# An antibody Fv against the helical face of TraB

The surface covered by the binder on the bacterial conjugal transfer protein TraB was mostly helical, with hydrophobic side chains lying among lysines and glutamates, and loop residues adjoining them.

Target sequence: MSSPAAKDRATGNEQTVSNESILKIAKEIAVKFIEVGRITPASFDRDFKNIHTTIEAAVGKEQQ

Starting Fv: VH: QVQLQQSGPRLVRPSQTLSLTCAISGDSNSGRGQIWSWIRQSPSRGLEWLGRTLYFFLTMNDYAVSVKSRITVNPDTSRNQFTLQLNSVTPEDTALYYCARSGLFKGRFGIWGQGTLVTVSS VL: QSALTQPASVSGSPGQSITISCTGTSSDFGDDDSVSWYQQHPDKAPKVLLYEVSKRPSGVSSRFSGSKSGNTASLTISGLQAEDQADYHCSSRITTTTTVFGGGTKLTVL

Structure prediction before any mutation:
Amino acid sequence: MSSPAAKDRATGNEQTVSNESILKIAKEIAVKFIEVGRITPASFDRDFKNIHTTIEAAVGKEQQ
Amino acid sequence: QVQLQQSGPRLVRPSQTLSLTCAISGDSNSGRGQIWSWIRQSPSRGLEWLGRTLYFFLTMNDYAVSVKSRITVNPDTSRNQFTLQLNSVTPEDTALYYCARSGLFKGRFGIWGQGTLVTVSS
Amino acid sequence: QSALTQPASVSGSPGQSITISCTGTSSDFGDDDSVSWYQQHPDKAPKVLLYEVSKRPSGVSSRFSGSKSGNTASLTISGLQAEDQADYHCSSRITTTTTVFGGGTKLTVL
């Protein structure tokens, strides 16, 4: 179900963002970059991790 | 904490371009993965979302239909800022202009600039 | 265009509850129910009161509550106080990155 790290993020006073929601948005962004040729099969793992990490950092800032 | 500081001229003549800058402080990620918007307010129209920039390693912009033909929003990640350019202004573009931040998941505008009252007149 | 309709003004006496409506079409609300409410005092930037229909940011009084039924979202302020006198705006996310606002409601505390 969830990892201990995900539970720790979910303990704030305000609504937290689930791991499922983060992956859904990361997929949407990745698809847009694939459509314009900026993500290729060769670069996918690196670029998707970059997108996912960027979104995770952005989730923390949204709660400010 | 993240703060937004606006700058730009307060008087613009009809047919000219309105240009505003929003400087971002306290954001170590150069604004990546956040939505940076321009919103204006007038007595007749209330709050009006104009457009936004969103960037990762490619910029994705979107604009309100009402201004889409005249507006550009540009990020400047090296200076931690983003700009508004609105071409061919008329007196109906007179308004209090705000920049604001929202996120990919929560649709709220949680952080706003101080506002810039721009008057368009001859 | 203001795609969301709010009453131009509402009023109430201290201690009462009031409700401000925000009505649009189904396309105005999209599929994700991303309705937000903002309070704006004179000469100040708007401040978020509610997001995702009914969620309150930290520091916002529980006197502010929100709901949505069909194509109408509602902000309810209970135990009305003088400092609640302000303009109130609703917004909705039509797409992941596109937003529309209501026309605004002036609340007068009598």

All structures, and the direction of every change in binding, were computed and were not checked by experiment. Residues are numbered sequentially along each chain, not by an antibody convention. Each trial was compared with the parent sequence, the best design up to that point, and only mutations that improved on it were carried forward.

## The heavy-chain loops

The first trial changed heavy-chain Asn29 to Ile in CDR-H1, in a starting design that could not be placed reliably on TraB. Upon this mutation, the complex was predicted to form about as readily. The binding mode remained uncertain.

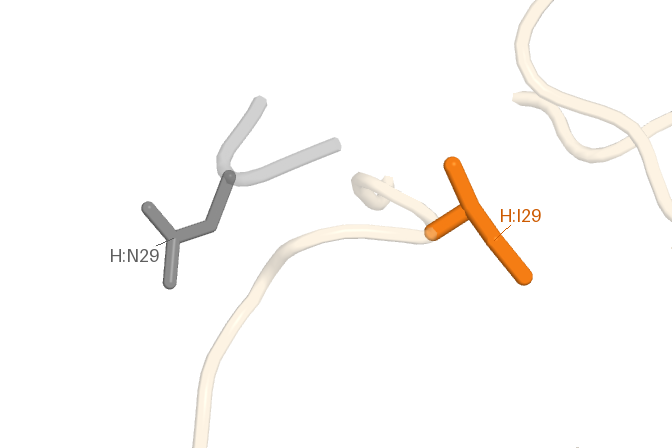
Heavy-chain Asn29 to Ile, with the old side chain in gray and the new in orange; target residues, blue in close-ups, are too distant to appear. In every panel, a dashed line is a polar contact in that particular model; the text goes by what most predictions agree on, which may be fewer bonds.

Heavy-chain Phe56 to Tyr altered a CDR-H2 residue whose contacts were likewise undefined. Predicted affinity fell relative to the parent sequence. The added hydroxyl may have been costly to bury, but no dependable structure supported that reading.

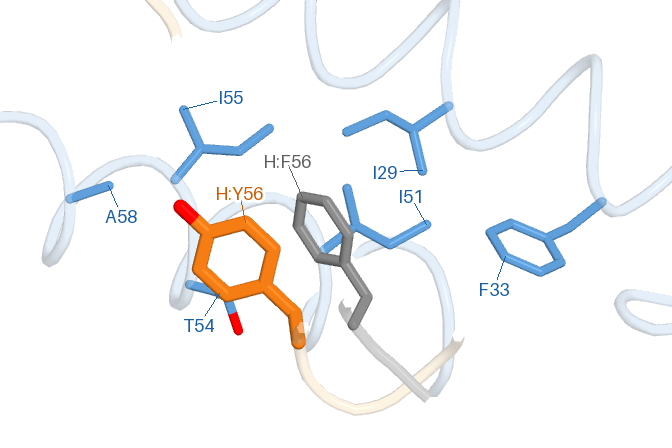
Heavy-chain Phe56 to Tyr, among target Ile29, Phe33, Ile51 and Ile55.

Heavy-chain Arg101 to Leu removed a charge from CDR-H3. The variant was computed to be a roughly equivalent binder, and its placement was still unresolved.

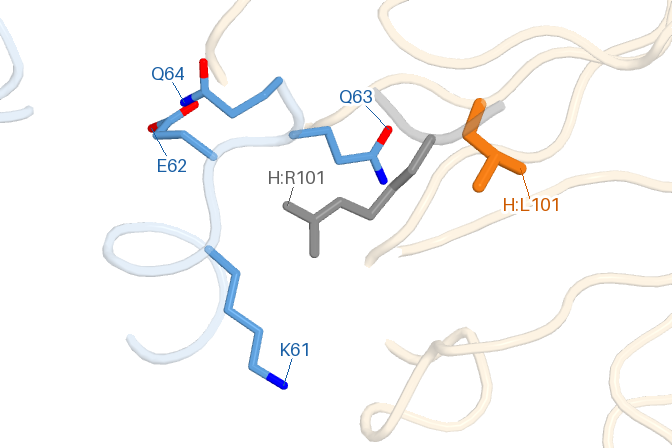
Heavy-chain Arg101 to Leu, near target Lys61 through Gln64.

Heavy-chain Gly33 to Leu added a side chain to CDR-H1, where no contacts could yet be assigned. The mutation was predicted to enhance affinity and was kept. The Fv now took a defined position, with the leucine against target Ala58. A hydrophobic anchor on this small helical residue, or a loop stiffened by the loss of glycine, may have been responsible.

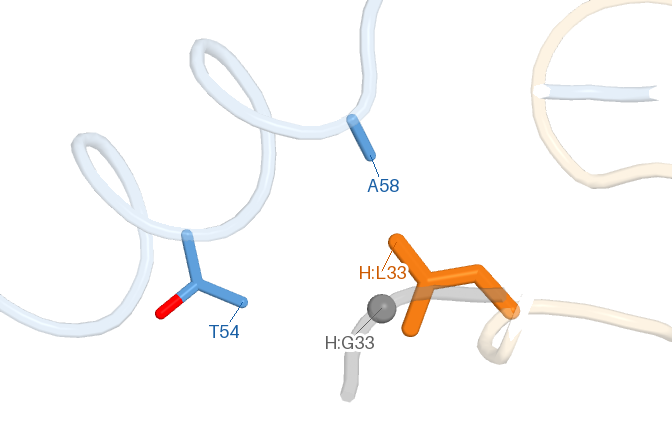
Heavy-chain Gly33 to Leu, beside target Thr54 and Ala58.

## Around target Glu28 and Glu62

Light-chain Thr96 to Ile replaced a CDR-L3 residue that touched target Ile25 and hydrogen-bonded to target Glu28 through both backbone and side chain. The change seemed to help in the prediction and was retained. Isoleucine preserved the backbone bond and lay against target Ile25, Glu28 and Ile29, while light-chain Asp32 gained a salt bridge to target Lys24. The wider nonpolar contact probably outweighed the lost hydroxyl bond.

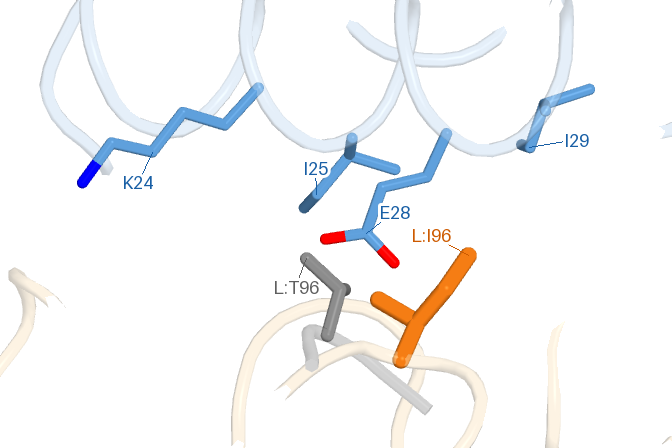
Light-chain Thr96 to Ile, with target Lys24, Ile25, Glu28 and Ile29.

The next trial combined heavy-chain Met60 to Phe in CDR-H2 with Gly103 to His and Lys106 to Arg in CDR-H3. The methionine had contacted target Ile29, Lys32 and Phe33. The glycine had grazed target Glu62, which the lysine touched and held by a backbone hydrogen bond.

Upon these mutations, the modelled complex formed more readily, and all three were adopted. The Fv shifted, with the phenylalanine on target Lys32 and Phe33, the histidine hydrogen-bonded to target Glu62, and the arginine in a salt bridge with that glutamate. Better pairing of the carboxylate was a plausible cause, although no mutation was tested alone.

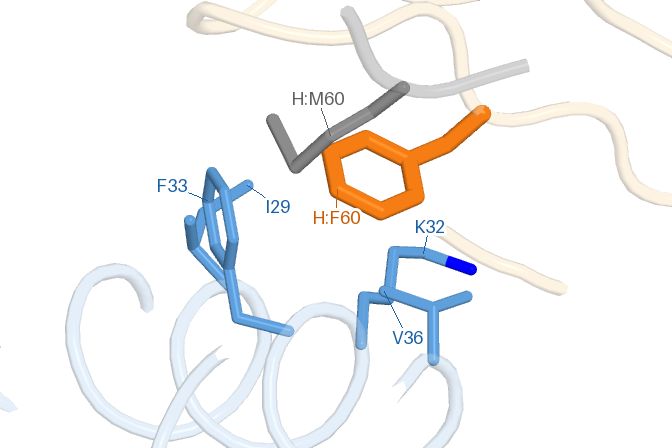
Heavy-chain Met60 to Phe, with target Ile29, Lys32, Phe33 and Val36.

## CDR-L2 and the helix-facing loops

Light-chain Pro57 to Ile changed a CDR-L2 residue with no lasting target contact. Predicted affinity fell. Isoleucine found no partner either, but the Fv moved and heavy-chain Leu33 lost contact with target Val59 and Glu62, suggesting an indirect effect through loop shape.

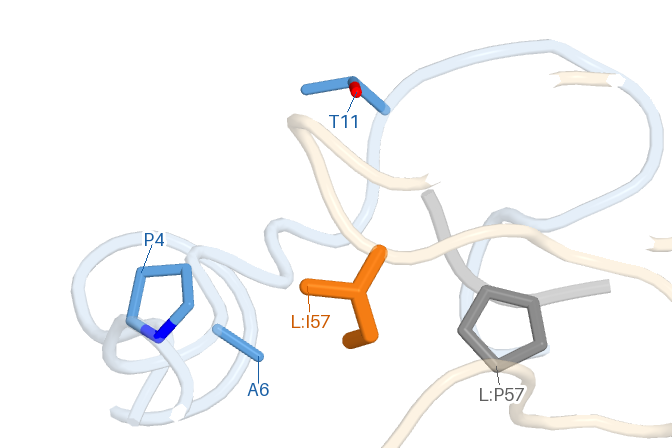
Light-chain Pro57 to Ile, near target Pro4, Ala6 and Thr11.

Heavy-chain Leu58 to Tyr and His103 to Arg were then tried with light-chain Ser58 to Phe and Ile96 to Asn. On the target, the leucine had touched Phe33 and Arg38, the histidine Glu62, the isoleucine Glu28 and Lys32, and the serine nothing consistently. Set against the parent sequence, this variant was a weaker binder in the prediction.

In a shifted complex, tyrosine kept the leucine's partners, arginine paired with target Glu62, phenylalanine reached target Ala10, and asparagine hydrogen-bonded to target Glu28. A return to polarity at light-chain 96 may have contributed, but its share could not be separated.

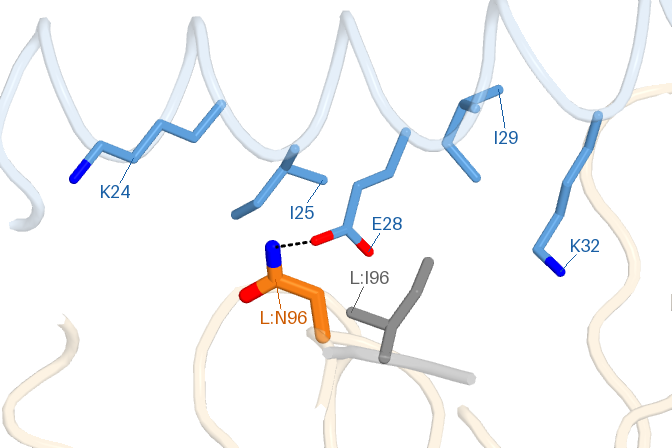
Light-chain Ile96 to Asn, with target Ile25, Glu28 and Lys32.

Heavy-chain Arg32 to Ile replaced a CDR-H1 residue resting on target Thr54. The mutation was computed to enhance affinity and entered the parent sequence. Isoleucine covered both target Thr54 and Ala58, a patch that probably suited a compact hydrophobe better than a long, charged chain.

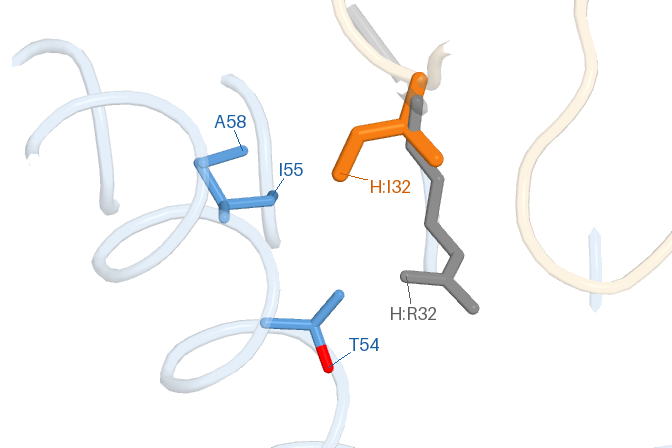
Heavy-chain Arg32 to Ile, against target Thr54, Ile55 and Ala58.

## The polar rim

Heavy-chain Gln34 to Arg, Leu58 to Tyr and His103 to Asn came together with light-chain Tyr51 to Lys in the framework. The glutamine had brushed target Glu62 and the histidine had bonded to it, while the leucine met target Phe33 and Arg38 and the tyrosine met target Glu14. The combination seemed to hurt predicted binding severely.

The new tyrosine kept the leucine's contacts, but neither arginine nor lysine engaged TraB, and asparagine scarcely reached target Glu62. Loosening at both glutamates may have explained the large loss.

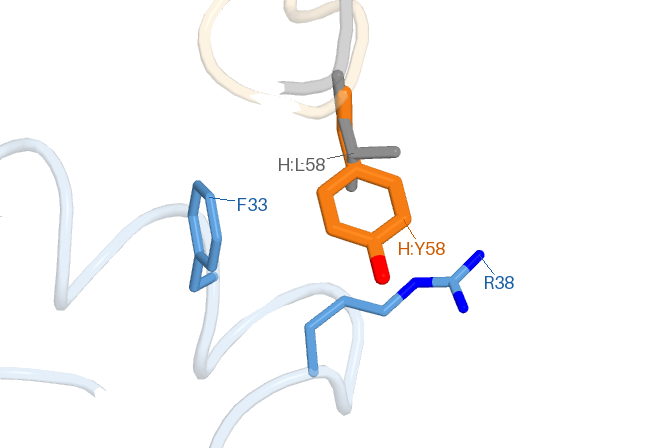
Heavy-chain Leu58 to Tyr, beside target Phe33 and Arg38.

Another trial joined heavy-chain Phe57 to Ile and Arg106 to Leu with light-chain Asp32 to Trp and Tyr51 to His. The phenylalanine had lain on target Phe33 and Thr54 and the tyrosine on target Glu14; the arginine and aspartate had formed salt bridges to target Glu62 and Lys24, respectively. Upon these mutations, the complex was predicted to form less readily.

The Fv shifted, leucine met target Ala10, and tryptophan and histidine hydrogen-bonded to target Glu28 and Gln15, respectively. Isoleucine retained only target Phe33. The new interactions apparently did not repay the lost salt bridges and aromatic contact.

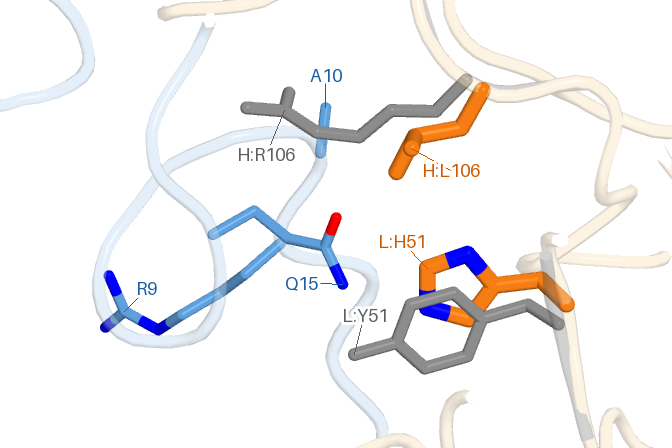
Heavy-chain Arg106 to Leu and light-chain Tyr51 to His, near target Arg9, Ala10 and Gln15.

## Along the target helix bearing Lys32

Heavy-chain Asn29 to Ile, Leu58 to Met and Leu104 to Ile were combined with light-chain Thr97 to Ser. The asparagine had no stable partner, heavy-chain Leu58 touched target Phe33 and Arg38, heavy-chain Leu104 touched target Ile25, and the threonine hydrogen-bonded to target Lys32. Predicted affinity rose, and all four mutations were carried forward.

Methionine extended its contacts to target Val36, and heavy-chain Ile104 stayed on target Ile25. Heavy-chain Ile29 remained unengaged, and serine gave up the hydrogen bond. The reach of the flexible methionine offered one explanation, though this trial did not isolate it.

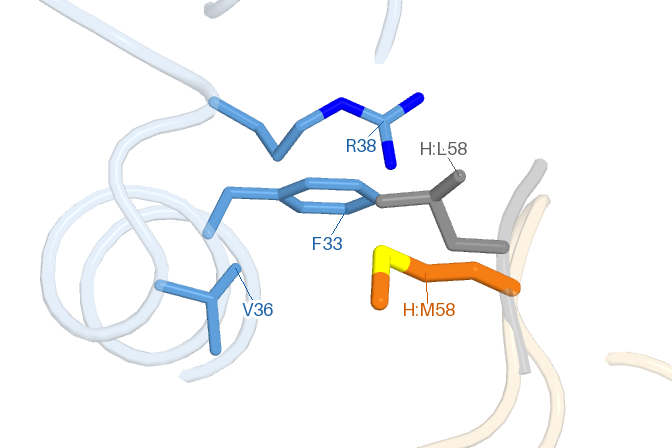
Heavy-chain Leu58 to Met, with target Phe33, Val36 and Arg38.

Heavy-chain Leu54 to Tyr enlarged a CDR-H2 residue that just reached target Ile29. The variant was modelled as a weaker binder. Tyrosine only skimmed target Lys32, and light-chain Ile96 lost contact with target Ile29, so the ring may have disturbed neighbouring packing.

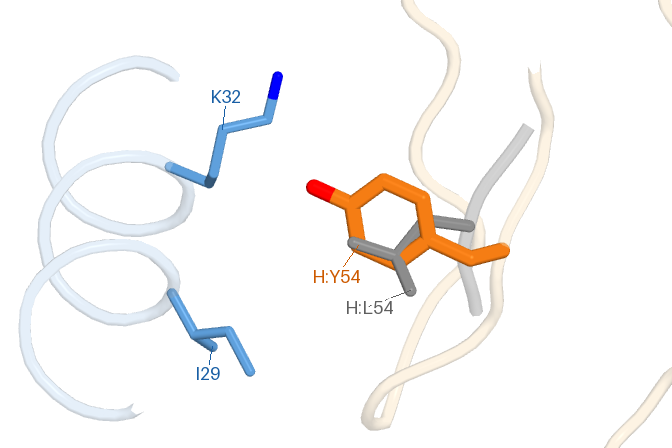
Heavy-chain Leu54 to Tyr, near target Ile29 and Lys32.

Light-chain Thr95 to Ser trimmed a CDR-L3 residue in marginal contact with target Glu28. The mutation was predicted to be about neutral for affinity. Serine made the same faint contact, implying that the methyl group contributed little.

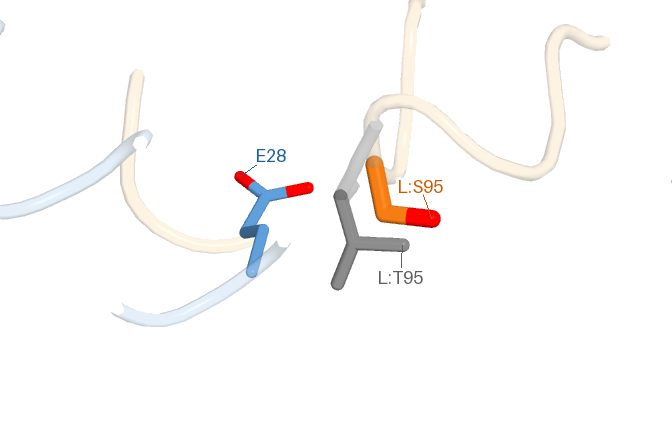
Light-chain Thr95 to Ser, beside target Glu28.

Light-chain Ile96 to Tyr replaced a residue that lay on target Glu28 and Ile29, with a backbone hydrogen bond to the glutamate. The change seemed to hurt in the prediction. Tyrosine contacted target Ile25 and Glu28 but lacked the backbone bond, perhaps because its bulk displaced the loop.

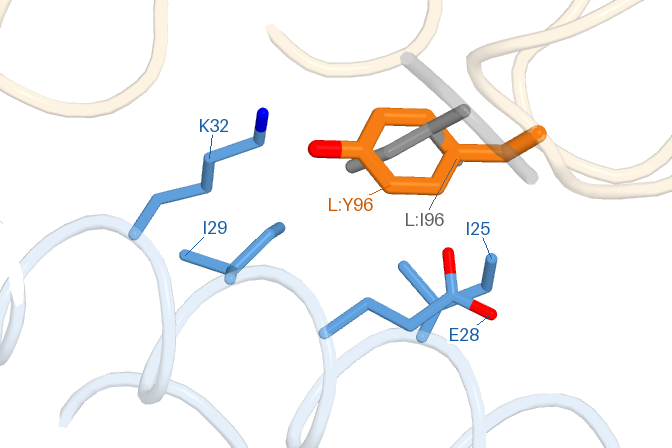
Light-chain Ile96 to Tyr, with target Ile25, Glu28, Ile29 and Lys32.

## Along the target helix bearing Ile55

Heavy-chain Gln34 to Met altered a CDR-H1 residue at the fringe of target Glu62. Upon this mutation, the modelled complex formed about as readily. Methionine was equally peripheral, which probably left little to gain or lose.

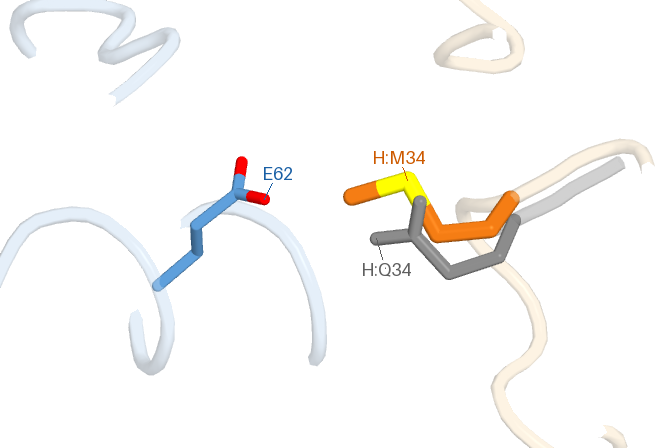
Heavy-chain Gln34 to Met, near target Glu62.

Heavy-chain Ile32 to Val and Phe56 to Met were tried with light-chain Asp32 to Thr. The isoleucine had covered target Ala58, the phenylalanine had spanned target Ile29, Ile51, Thr54 and Ile55, and the aspartate had paired with target Lys24. Predicted affinity fell. Valine only grazed the helix, methionine kept just target Ile29 and Ile55, and threonine was disengaged. Any of these losses could have mattered.

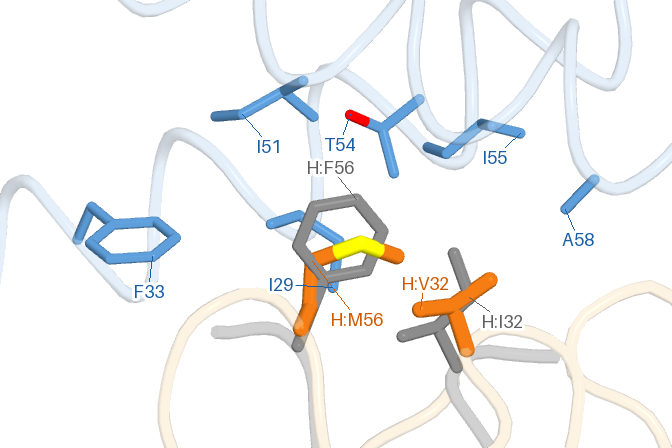
Heavy-chain Phe56 to Met and Ile32 to Val, with target Ile29, Ile51, Thr54, Ile55 and Ala58.

Heavy-chain Phe56 to Leu changed that same helix-spanning residue on its own. The variant was computed to be a weaker binder than the parent sequence. Leucine held target Ile29 and Ile55 but missed Ile51 and Thr54, suggesting that the site needed the breadth of a ring.

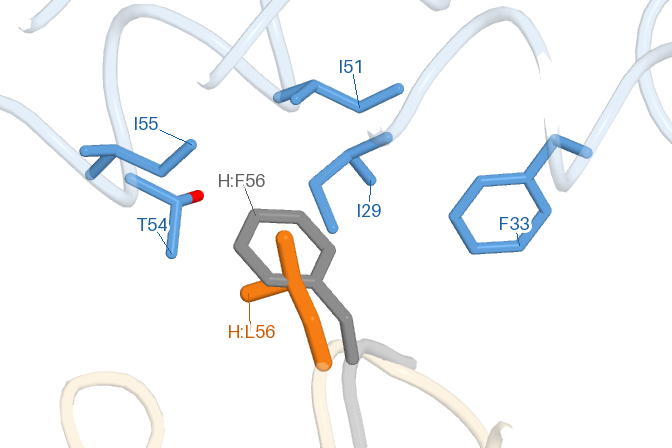
Heavy-chain Phe56 to Leu, among target Ile29, Ile51, Thr54 and Ile55.

## The interface as a whole

The best design arose in the twelfth trial and was predicted to bind far better than the starting Fv. It carried heavy-chain Ile29, Ile32, Leu33, Met58, Phe60, His103, Ile104 and Arg106, with light-chain Ile96 and Ser97.

Final Fv: VH: QVQLQQSGPRLVRPSQTLSLTCAISGDSISGILQIWSWIRQSPSRGLEWLGRTLYFFMTFNDYAVSVKSRITVNPDTSRNQFTLQLNSVTPEDTALYYCARSHIFRGRFGIWGQGTLVTVSS VL: QSALTQPASVSGSPGQSITISCTGTSSDFGDDDSVSWYQQHPDKAPKVLLYEVSKRPSGVSSRFSGSKSGNTASLTISGLQAEDQADYHCSSRITISTTVFGGGTKLTVL

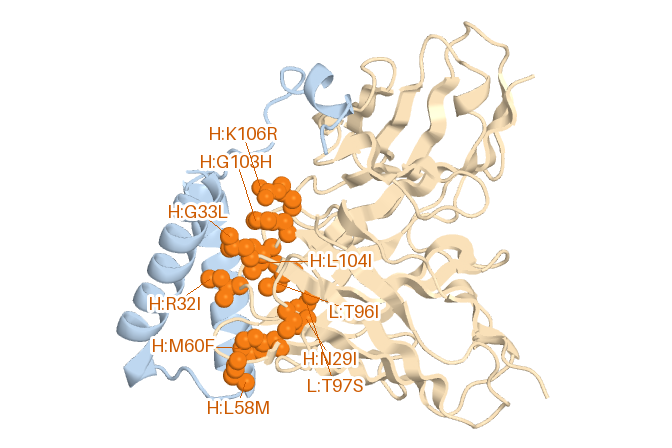
The final complex, with TraB in pale blue, the Fv in pale orange and the mutated side chains as orange spheres.

The predictions favored hydrophobic cover of the TraB helices. Heavy-chain Phe56 bridged them, while heavy-chain Phe57, Met58 and Phe60 surrounded target Phe33. Heavy-chain Phe105, never varied, lay across a patch including target Ile22, Ile25, Ile55 and Val59. Single mutations supported aliphatic side chains at heavy-chain 32 and 33, over target Ala58, and isoleucine at light-chain 96, with its backbone bond to target Glu28.

At the rim, the favored designs offered heavy-chain His103 as a hydrogen-bond partner for target Glu62, light-chain Asp32 as a countercharge for target Lys24, and light-chain Tyr51 against target Glu14, although this evidence came from combined mutations. The predictions argued against stripping those contacts, shrinking or hydroxylating heavy-chain Phe56, placing tyrosine at heavy-chain 54 or light-chain 96, and exchanging light-chain Pro57 for isoleucine.